# Fitting a minibinder to mRNA interferase

This site on mRNA interferase mixes hydrophobic side chains with charged ones and exposed backbone. A binder must cover the greasy surface without stripping water from polar groups that it leaves unpaired. All structures and outcomes here are computed, not measured, so the effects on binding may be mistaken.

Target sequence: MVKQYQIYWVILDPTLGSEINKIRPCVVISPNESNQFLNTVLIAPITSKIRNFPMRLGVVLENKSGQICFDQIRCIDKMRLKAKIAALSINDIESVKNILKEYLVN

Starting binder, 70 residues in three helices: SSSDLFLRGEELKAEAKRGVRDPKHRKELIKAAKEFQKYLGADELSRAERERKAKKALDVFERLVEKYKQ

Predicted structure:
Amino acid sequence: MVKQYQIYWVILDPTLGSEINKIRPCVVISPNESNQFLNTVLIAPITSKIRNFPMRLGVVLENKSGQICFDQIRCIDKMRLKAKIAALSINDIESVKNILKEYLVN
Amino acid sequence: SSSDLFLRGEELKAEAKRGVRDPKHRKELIKAAKEFQKYLGADELSRAERERKAKKALDVFERLVEKYKQ
């Protein structure tokens, strides 16, 4: 079962036109109450390009630095979720909760 | 690791975009890149088999990029 704060390889159709790159690591951010019953989940992609943007959270994935892009949250069909990569650490989960509260709640 | 393979694949895609112009060669590279991405996310395989097959497919992709970017 897909669970909140797990990281998956996700097939994304070309949103920027081009031909080659259709798979990205993404964090599941939707709650488990919906994950177990709906055909869809909310995800935030992880990029290796570190930029000083709001709504970005630094993360280490398999010893590589990246950023979770909360400015790019998407609702996707579970069929787009492929292999699980990892799950966020407890400290990363707390950081995610804090950034979502800051930018998306109130 | 799968993150290392992914990052290497992203670098090769950027090289191909810059250096390969022939449409026939670009079509072949697209097929090779899709094969790599298929294994990278293959949830029917064990983690070890995924990484092994993804690495083999990535090595093929890299060889084609090097061949065609000249």

Each candidate is compared with the parent sequence, the best design so far.

## Aspartate 4 to methionine, arginine 26 to phenylalanine

Can hydrophobic side chains replace these charges in the binder's first and second helices?

Result: Predicted affinity decreases. The parent's Asp4 and Arg26 form salt bridges with target Lys64 and Glu19, respectively. Neither replacement can do so, but the candidate has no reliable pose to show which loss matters.

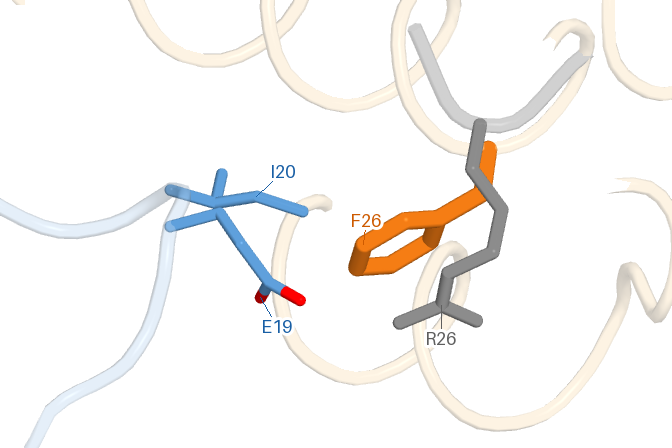
Arginine 26 to phenylalanine, overlaid on the parent pose, with the old side chain gray, the new orange, and target Glu19 and Ile20 blue. Each close-up shows one of several predicted models, with close polar atoms joined by dashes; the description keeps to bonds found in a majority of the models.

## Glycine 41 to glutamine

What does a polar side chain do at this position in helix 2?

Result: It decreases predicted affinity. Binder Gly41 makes a backbone-to-backbone hydrogen bond with target Ala83. Glutamine may suit this close approach poorly, though its placement is uncertain.

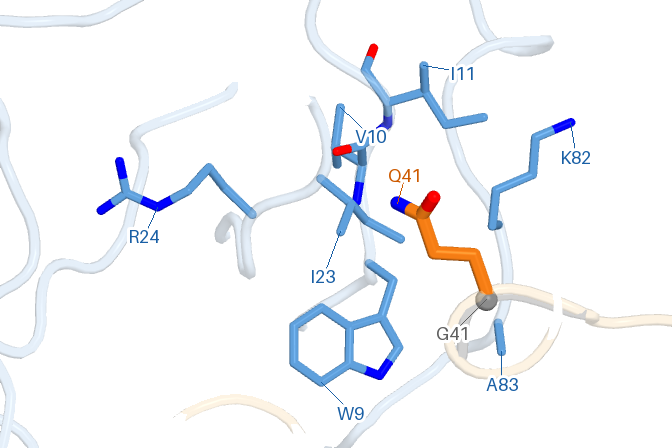
Glycine 41 to glutamine, overlaid on the parent pose near target Trp9, Ile11 and Ala83.

## Serine 3 to methionine

What if a long nonpolar chain replaces a small hydroxyl early in helix 1?

Result: Predicted affinity increases greatly, and this becomes the parent sequence. Binder Ser3 touches only target Glu62. Met3 gives up the side-chain hydrogen bond, keeps the backbone one, and also reaches target Trp9, Pro25 and Leu61. Burying this hydrophobic patch probably explains the gain.

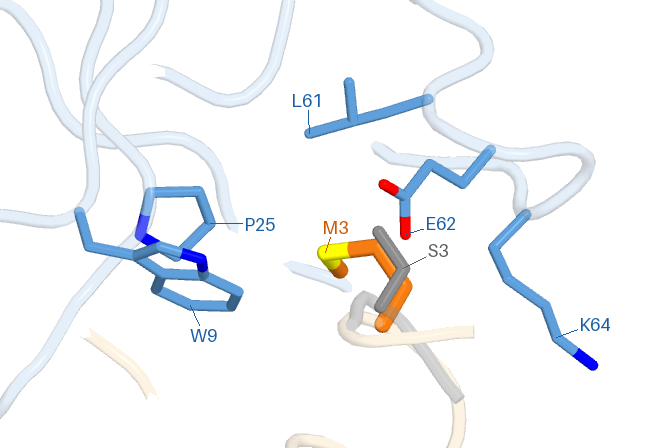
Serine 3 to methionine among target Trp9, Pro25, Leu61 and Glu62.

## Methionine 3 to glutamine

Can a polar side chain of similar length do the same job?

Result: Predicted affinity decreases sharply, and no dependable pose emerges. Glutamine's amide would need hydrogen-bond partners where methionine lies against target Trp9, Pro25 and Leu61, suggesting that length alone is insufficient.

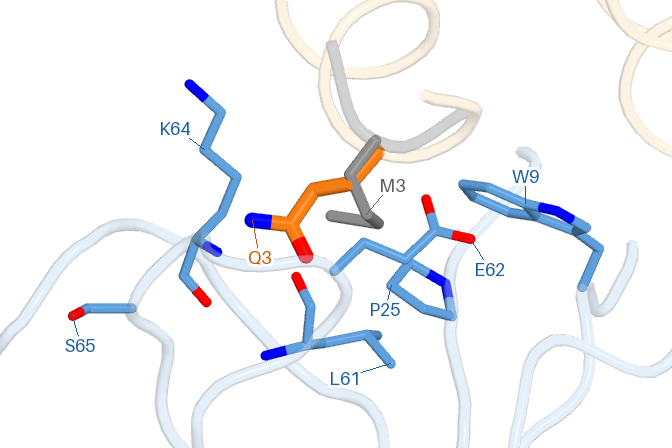
Methionine 3 to glutamine, overlaid on the parent pose beside target Trp9, Pro25 and Leu61.

## Methionine 3 to phenylalanine

How does an aromatic ring fare here?

Result: Predicted affinity decreases. Binder Phe3 retains target Pro25, Leu61 and Glu62 and adds Lys64, but loses Trp9. Binder Ser2 also loses its backbone hydrogen bond to Glu62. Flexible methionine seems to follow this surface better than a rigid ring.

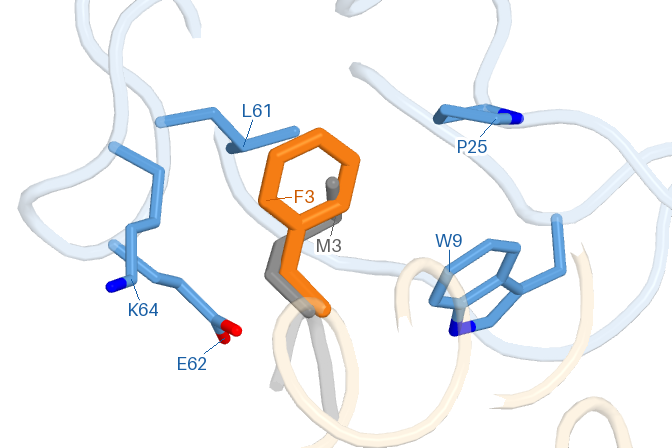
Methionine 3 to phenylalanine with target Trp9, Pro25, Leu61 and Lys64.

## Glycine 41 to tryptophan

What happens when the smallest residue becomes the largest?

Result: The substitution decreases predicted affinity. The backbone bond to target Ala83 disappears, and binder Trp41 lies instead by target Trp9, Pro25 and Leu61, with a backbone hydrogen bond to Ser48. These different neighbours suggest that the binder shifts to accommodate the ring.

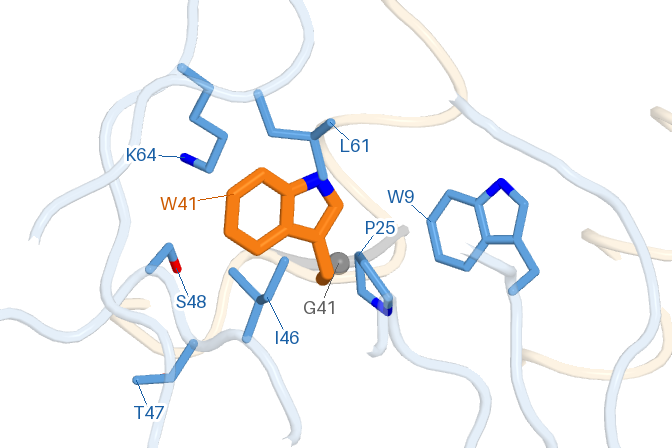
Glycine 41 to tryptophan near target Trp9, Pro25 and Ser48, with the old binder overlaid on the new pose.

## Aspartate 4 to glutamine, arginine 50 to leucine

Can helices 1 and 3 each give up a charge?

Result: There is a large decrease in predicted affinity. In the parent, Asp4 pairs with target Lys64 and Arg50 rests against target Ala83. The candidate cannot be placed reliably, and either substitution could be responsible.

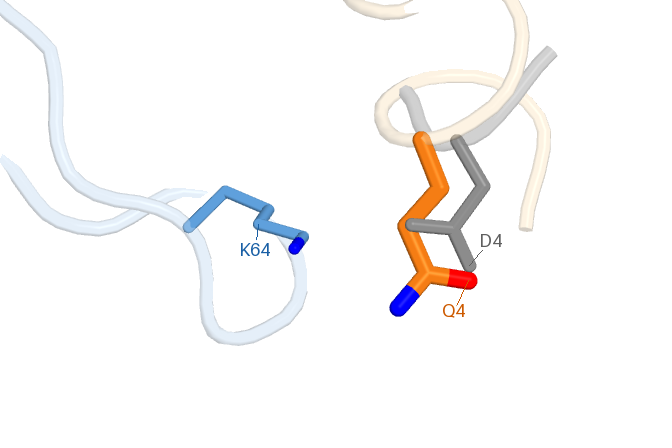
Aspartate 4 to glutamine beside target Lys64.

## Arginine 50 to lysine

Is one positive side chain as good as another in helix 3?

Result: Predicted affinity decreases steeply, leaving no trustworthy pose. Charge is preserved, so arginine's reach or flat guanidinium group may matter. Its contact with target Ala83 hardly explains so large an effect.

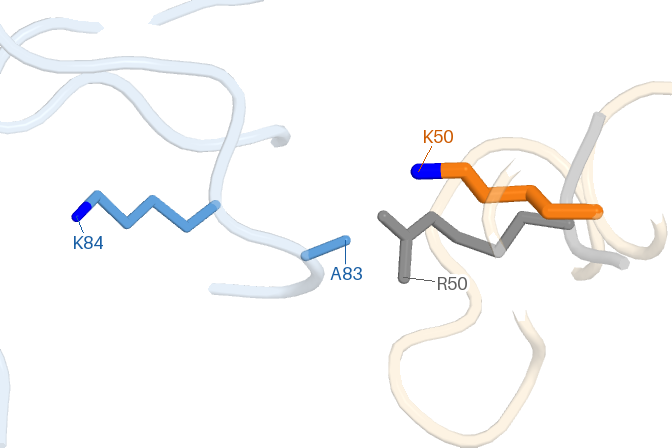
Arginine 50 to lysine near target Ala83 and Lys84.

## Methionine 3 to glutamate, isoleucine 30 to histidine

How does the interface respond to more polar residues in helices 1 and 2?

Result: Predicted affinity decreases greatly, and the pose is unresolved. Binder Glu3 would bring charge to a hydrophobic patch beside the negative target Glu62, while His30 replaces an isoleucine lying against target Glu19 and Ile20. Both could contribute.

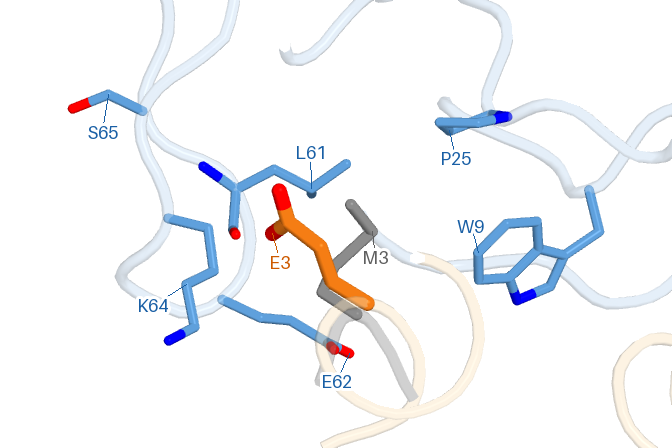
Methionine 3 to glutamate, overlaid on the parent pose near target Trp9, Leu61 and Glu62.

## Phenylalanine 6 to tryptophan, lysine 13 to isoleucine

What do a larger ring and a branched hydrophobe do for helix 1?

Result: Together they increase predicted affinity, and both enter the parent sequence. Binder Trp6 keeps phenylalanine's contacts with target Trp9 and Pro25, adds Ile23, Arg24 and Ser48, and hydrogen-bonds to the Ile23 backbone. Binder Ile13 meets target Ile20, whereas the parent's lysine has no steady partner. Binder Glu10 also switches its salt bridge from target Arg24 to Lys22. Neither substitution can take sole credit.

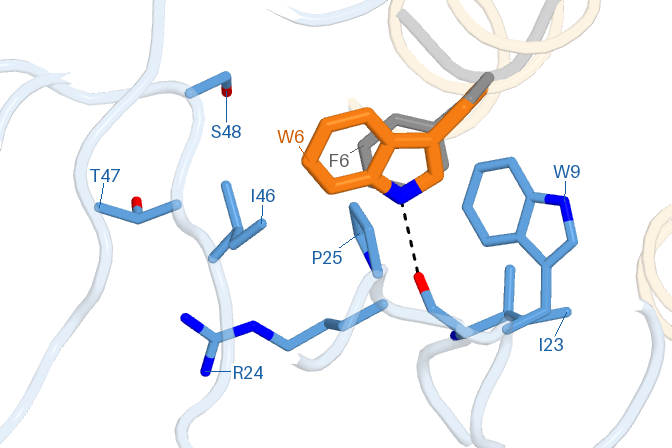
Phenylalanine 6 to tryptophan among target Trp9, Ile23, Arg24 and Pro25.

## Serine 2 to phenylalanine, arginine 47 to isoleucine

Do hydrophobic binder residues suit the surroundings of target Glu62?

Result: Predicted affinity decreases. Binder Phe2 preserves serine's backbone hydrogen bond to Glu62, but Ile47 loses arginine's salt bridge to it, and binder Arg50 leaves target Ala83. A looser hold by helix 3 is one plausible cause.

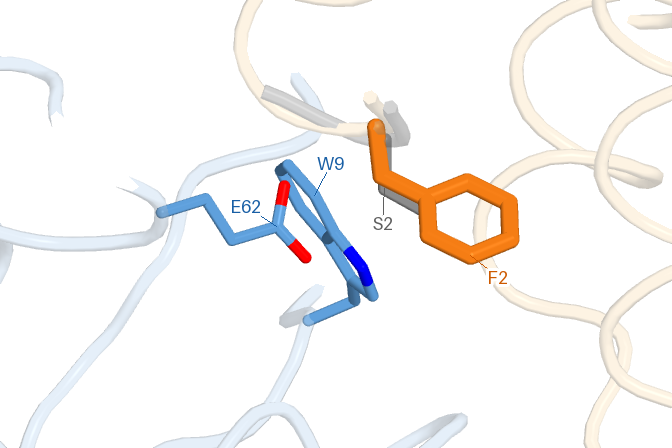
Serine 2 to phenylalanine beside target Trp9 and Glu62.

## Leucine 7 to tryptophan, leucine 40 to isoleucine

What follows from reshaping the binder leucines that touch target Lys64 and Trp9?

Result: The pair decreases predicted affinity. Binder Trp7 extends beyond Lys64 to target Ser48 and Ser65, and binder Ile40 adds a backbone hydrogen bond to target Trp9. However, binder Ser2 loses its backbone bond to target Glu62, and binder Glu10 its salt bridge. The new contacts may not repay those they displace.

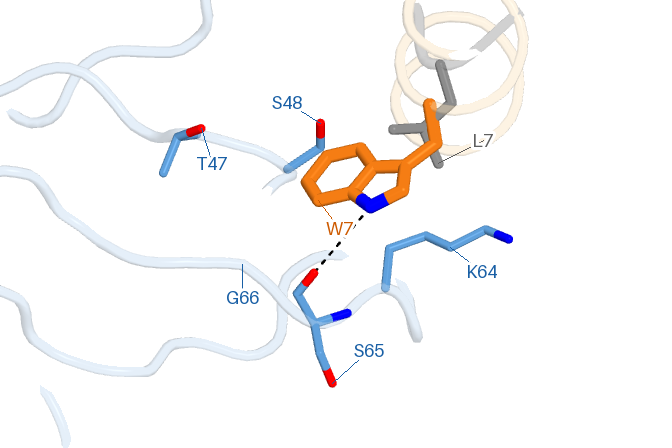
Leucine 7 to tryptophan near target Ser48, Lys64 and Ser65.

## Lysine 17 to tyrosine, glycine 41 to glutamine

How does glutamine fare in this parent, alongside a tyrosine in helix 1?

Result: Predicted affinity decreases. Binder Tyr17 removes a positive charge near target Lys22 but only grazes target Leu16. Binder Gln41 keeps the backbone bond to target Ala83 and meets Trp9, Ile23 and Lys82. Burying its amide may be costly, consistent with the earlier glutamine result, although tyrosine could contribute.

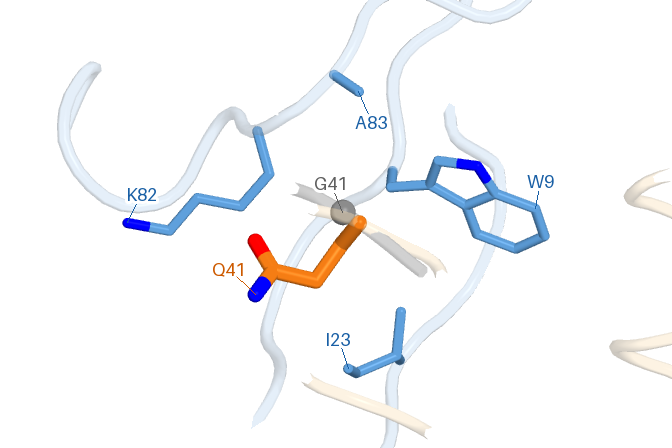
Glycine 41 to glutamine with target Trp9, Ile23, Lys82 and Ala83.

## Glycine 41 to methionine

What about a flexible, nonpolar chain at the same position?

Result: Predicted affinity increases, and Met41 joins the parent sequence. It preserves glycine's backbone bond to target Ala83 while settling against Trp9, Ile11, Ile23 and Lys82. Methionine appears to fill this space without glutamine's polarity or tryptophan's bulk.

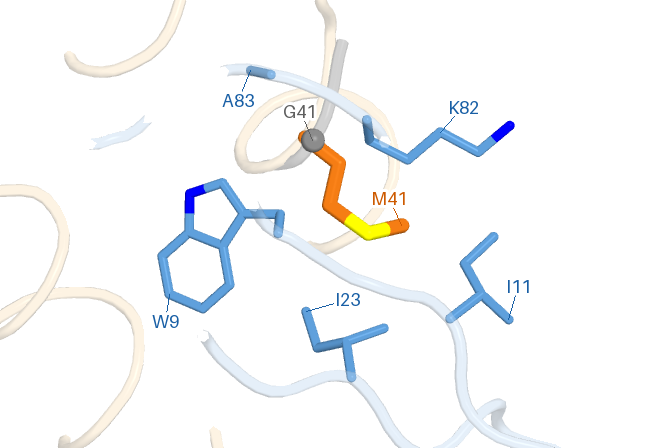
Glycine 41 to methionine among target Trp9, Ile11, Ile23 and Lys82.

## Leucine 40 to phenylalanine

Does an aromatic ring suit the adjacent position in helix 2?

Result: Predicted affinity decreases sharply. Binder Phe40 touches target Trp9 as leucine does, but binder Met41 loses its backbone bond to target Ala83, and binder Trp6 its packing against target Ile23. The ring probably crowds its neighbours out of position.

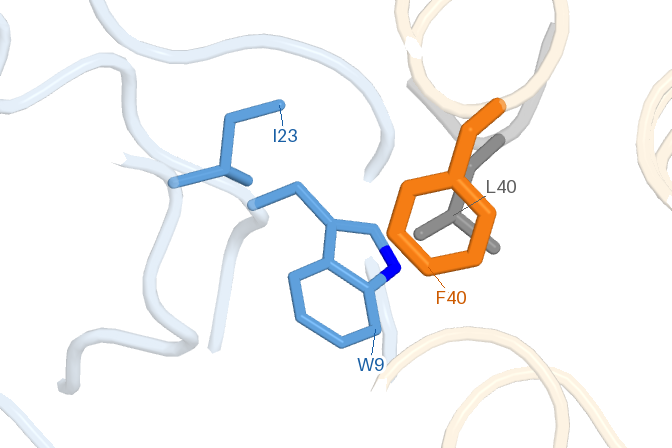
Leucine 40 to phenylalanine beside target Trp9 and Ile23.

## Tryptophan 6 to phenylalanine, aspartate 43 to proline

What if the smaller ring returns while proline enters the loop after helix 2?

Result: Predicted affinity increases, and both substitutions are carried forward. Binder Phe6 keeps target Trp9, Ile23 and Pro25 without tryptophan's hydrogen bond, and binder Glu10 regains its salt bridge with target Arg24. Binder Pro43 only brushes target Lys82 and Ala83, whereas aspartate rests on Ala83. The restored bridge or a stiffer, uncharged loop might help, but their effects are not separated.

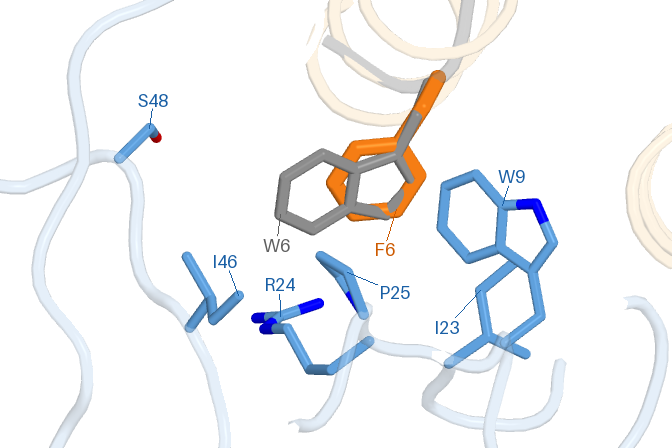
Tryptophan 6 to phenylalanine with target Trp9, Ile23, Arg24 and Pro25.

## Aspartate 4 to isoleucine

What happens when this acidic residue in helix 1 is replaced on its own?

Result: A large decrease in predicted affinity follows. Binder Ile4 scarcely reaches target Lys64, with which aspartate forms a salt bridge. That pairing appears important, which also fits both earlier candidates lacking Asp4.

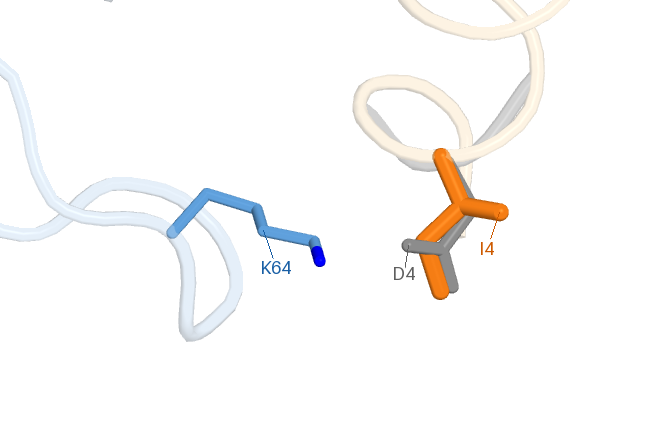
Aspartate 4 to isoleucine beside target Lys64.

## Glutamine 37 to threonine, arginine 50 to tyrosine

How do a shorter polar residue in helix 2 and a ring in helix 3 combine?

Result: They decrease predicted affinity greatly. Binder Thr37 still touches target Ile23 but lacks glutamine's hydrogen bond to the Asn21 backbone. Binder Tyr50 loses arginine's contact with target Ala83, and binder Ile13 leaves target Ile20. Either substitution could drive the decrease.

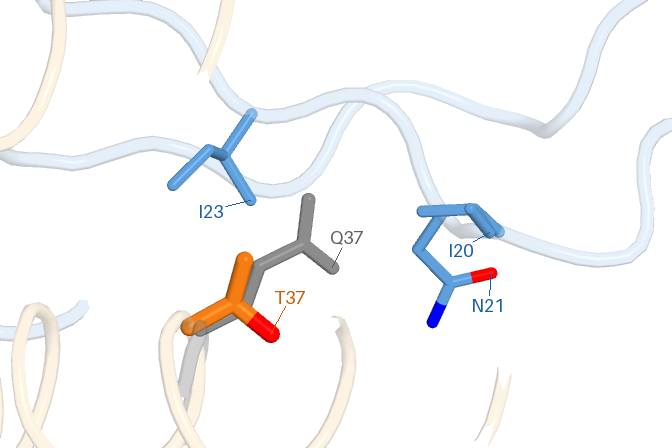
Glutamine 37 to threonine near target Ile20, Asn21 and Ile23.

## Proline 43 to alanine, lysine 53 to leucine

What comes of relaxing the loop and removing a charge from helix 3?

Result: Predicted affinity is essentially unchanged, so the parent sequence stays. Binder Ala43 rests on target Ala83, which proline only brushes, and binder position 53 has no steady target contact with either residue. Proline's rigidity therefore seems dispensable, unless the substitutions offset each other.

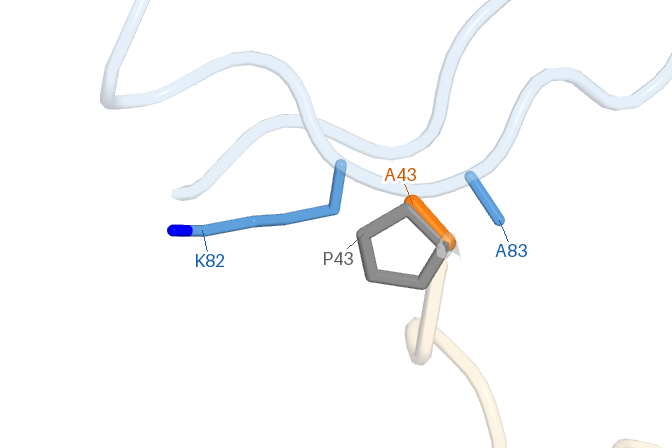
Proline 43 to alanine beside target Lys82 and Ala83.

## What this target wants from a binder

The best design of the series carries serine 3 to methionine, lysine 13 to isoleucine, glycine 41 to methionine and aspartate 43 to proline. Its predicted affinity is far above that of the start, and its interface is modelled with confidence.

Final sequence: SSMDLFLRGEELIAEAKRGVRDPKHRKELIKAAKEFQKYLMAPELSRAERERKAKKALDVFERLVEKYKQ

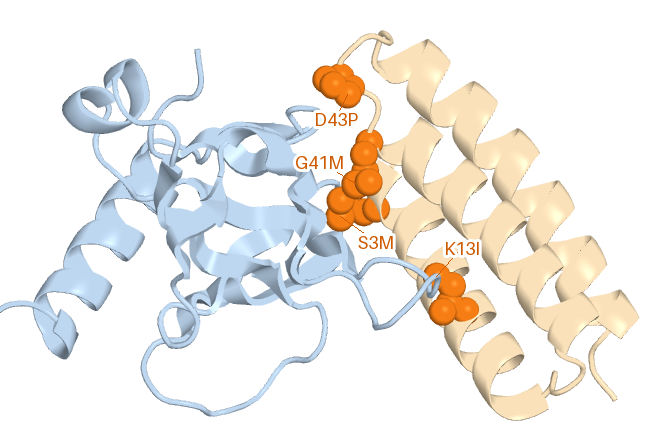
The final complex, with the target pale blue, the binder pale orange, and side chains that differ from the start as orange spheres.

The predictions favor flexible hydrophobic side chains around target Trp9. Binder Met3 covers target Pro25 and Leu61, while binder Met41 reaches target Ile11 and Ile23, and each is supported by a single substitution. Both retain backbone hydrogen bonds, to target Glu62 and Ala83 respectively. Binder Phe6 and Leu40 complete this cluster, and Ile13 and Ile30 cover target Ile20, though the value of these isoleucines is never isolated.

Around that core, the predictions favor keeping binder Asp4 opposite target Lys64 and binder Arg50 against target Ala83. Paired substitutions give weaker support to binder Gln37 and Arg47, whose long polar side chains hydrogen-bond to the target backbone in the final model.

The predictions disfavor polar side chains at binder positions 3 and 41, aromatic rings at 3, 40 and 41, and added contacts that come at the expense of existing backbone hydrogen bonds.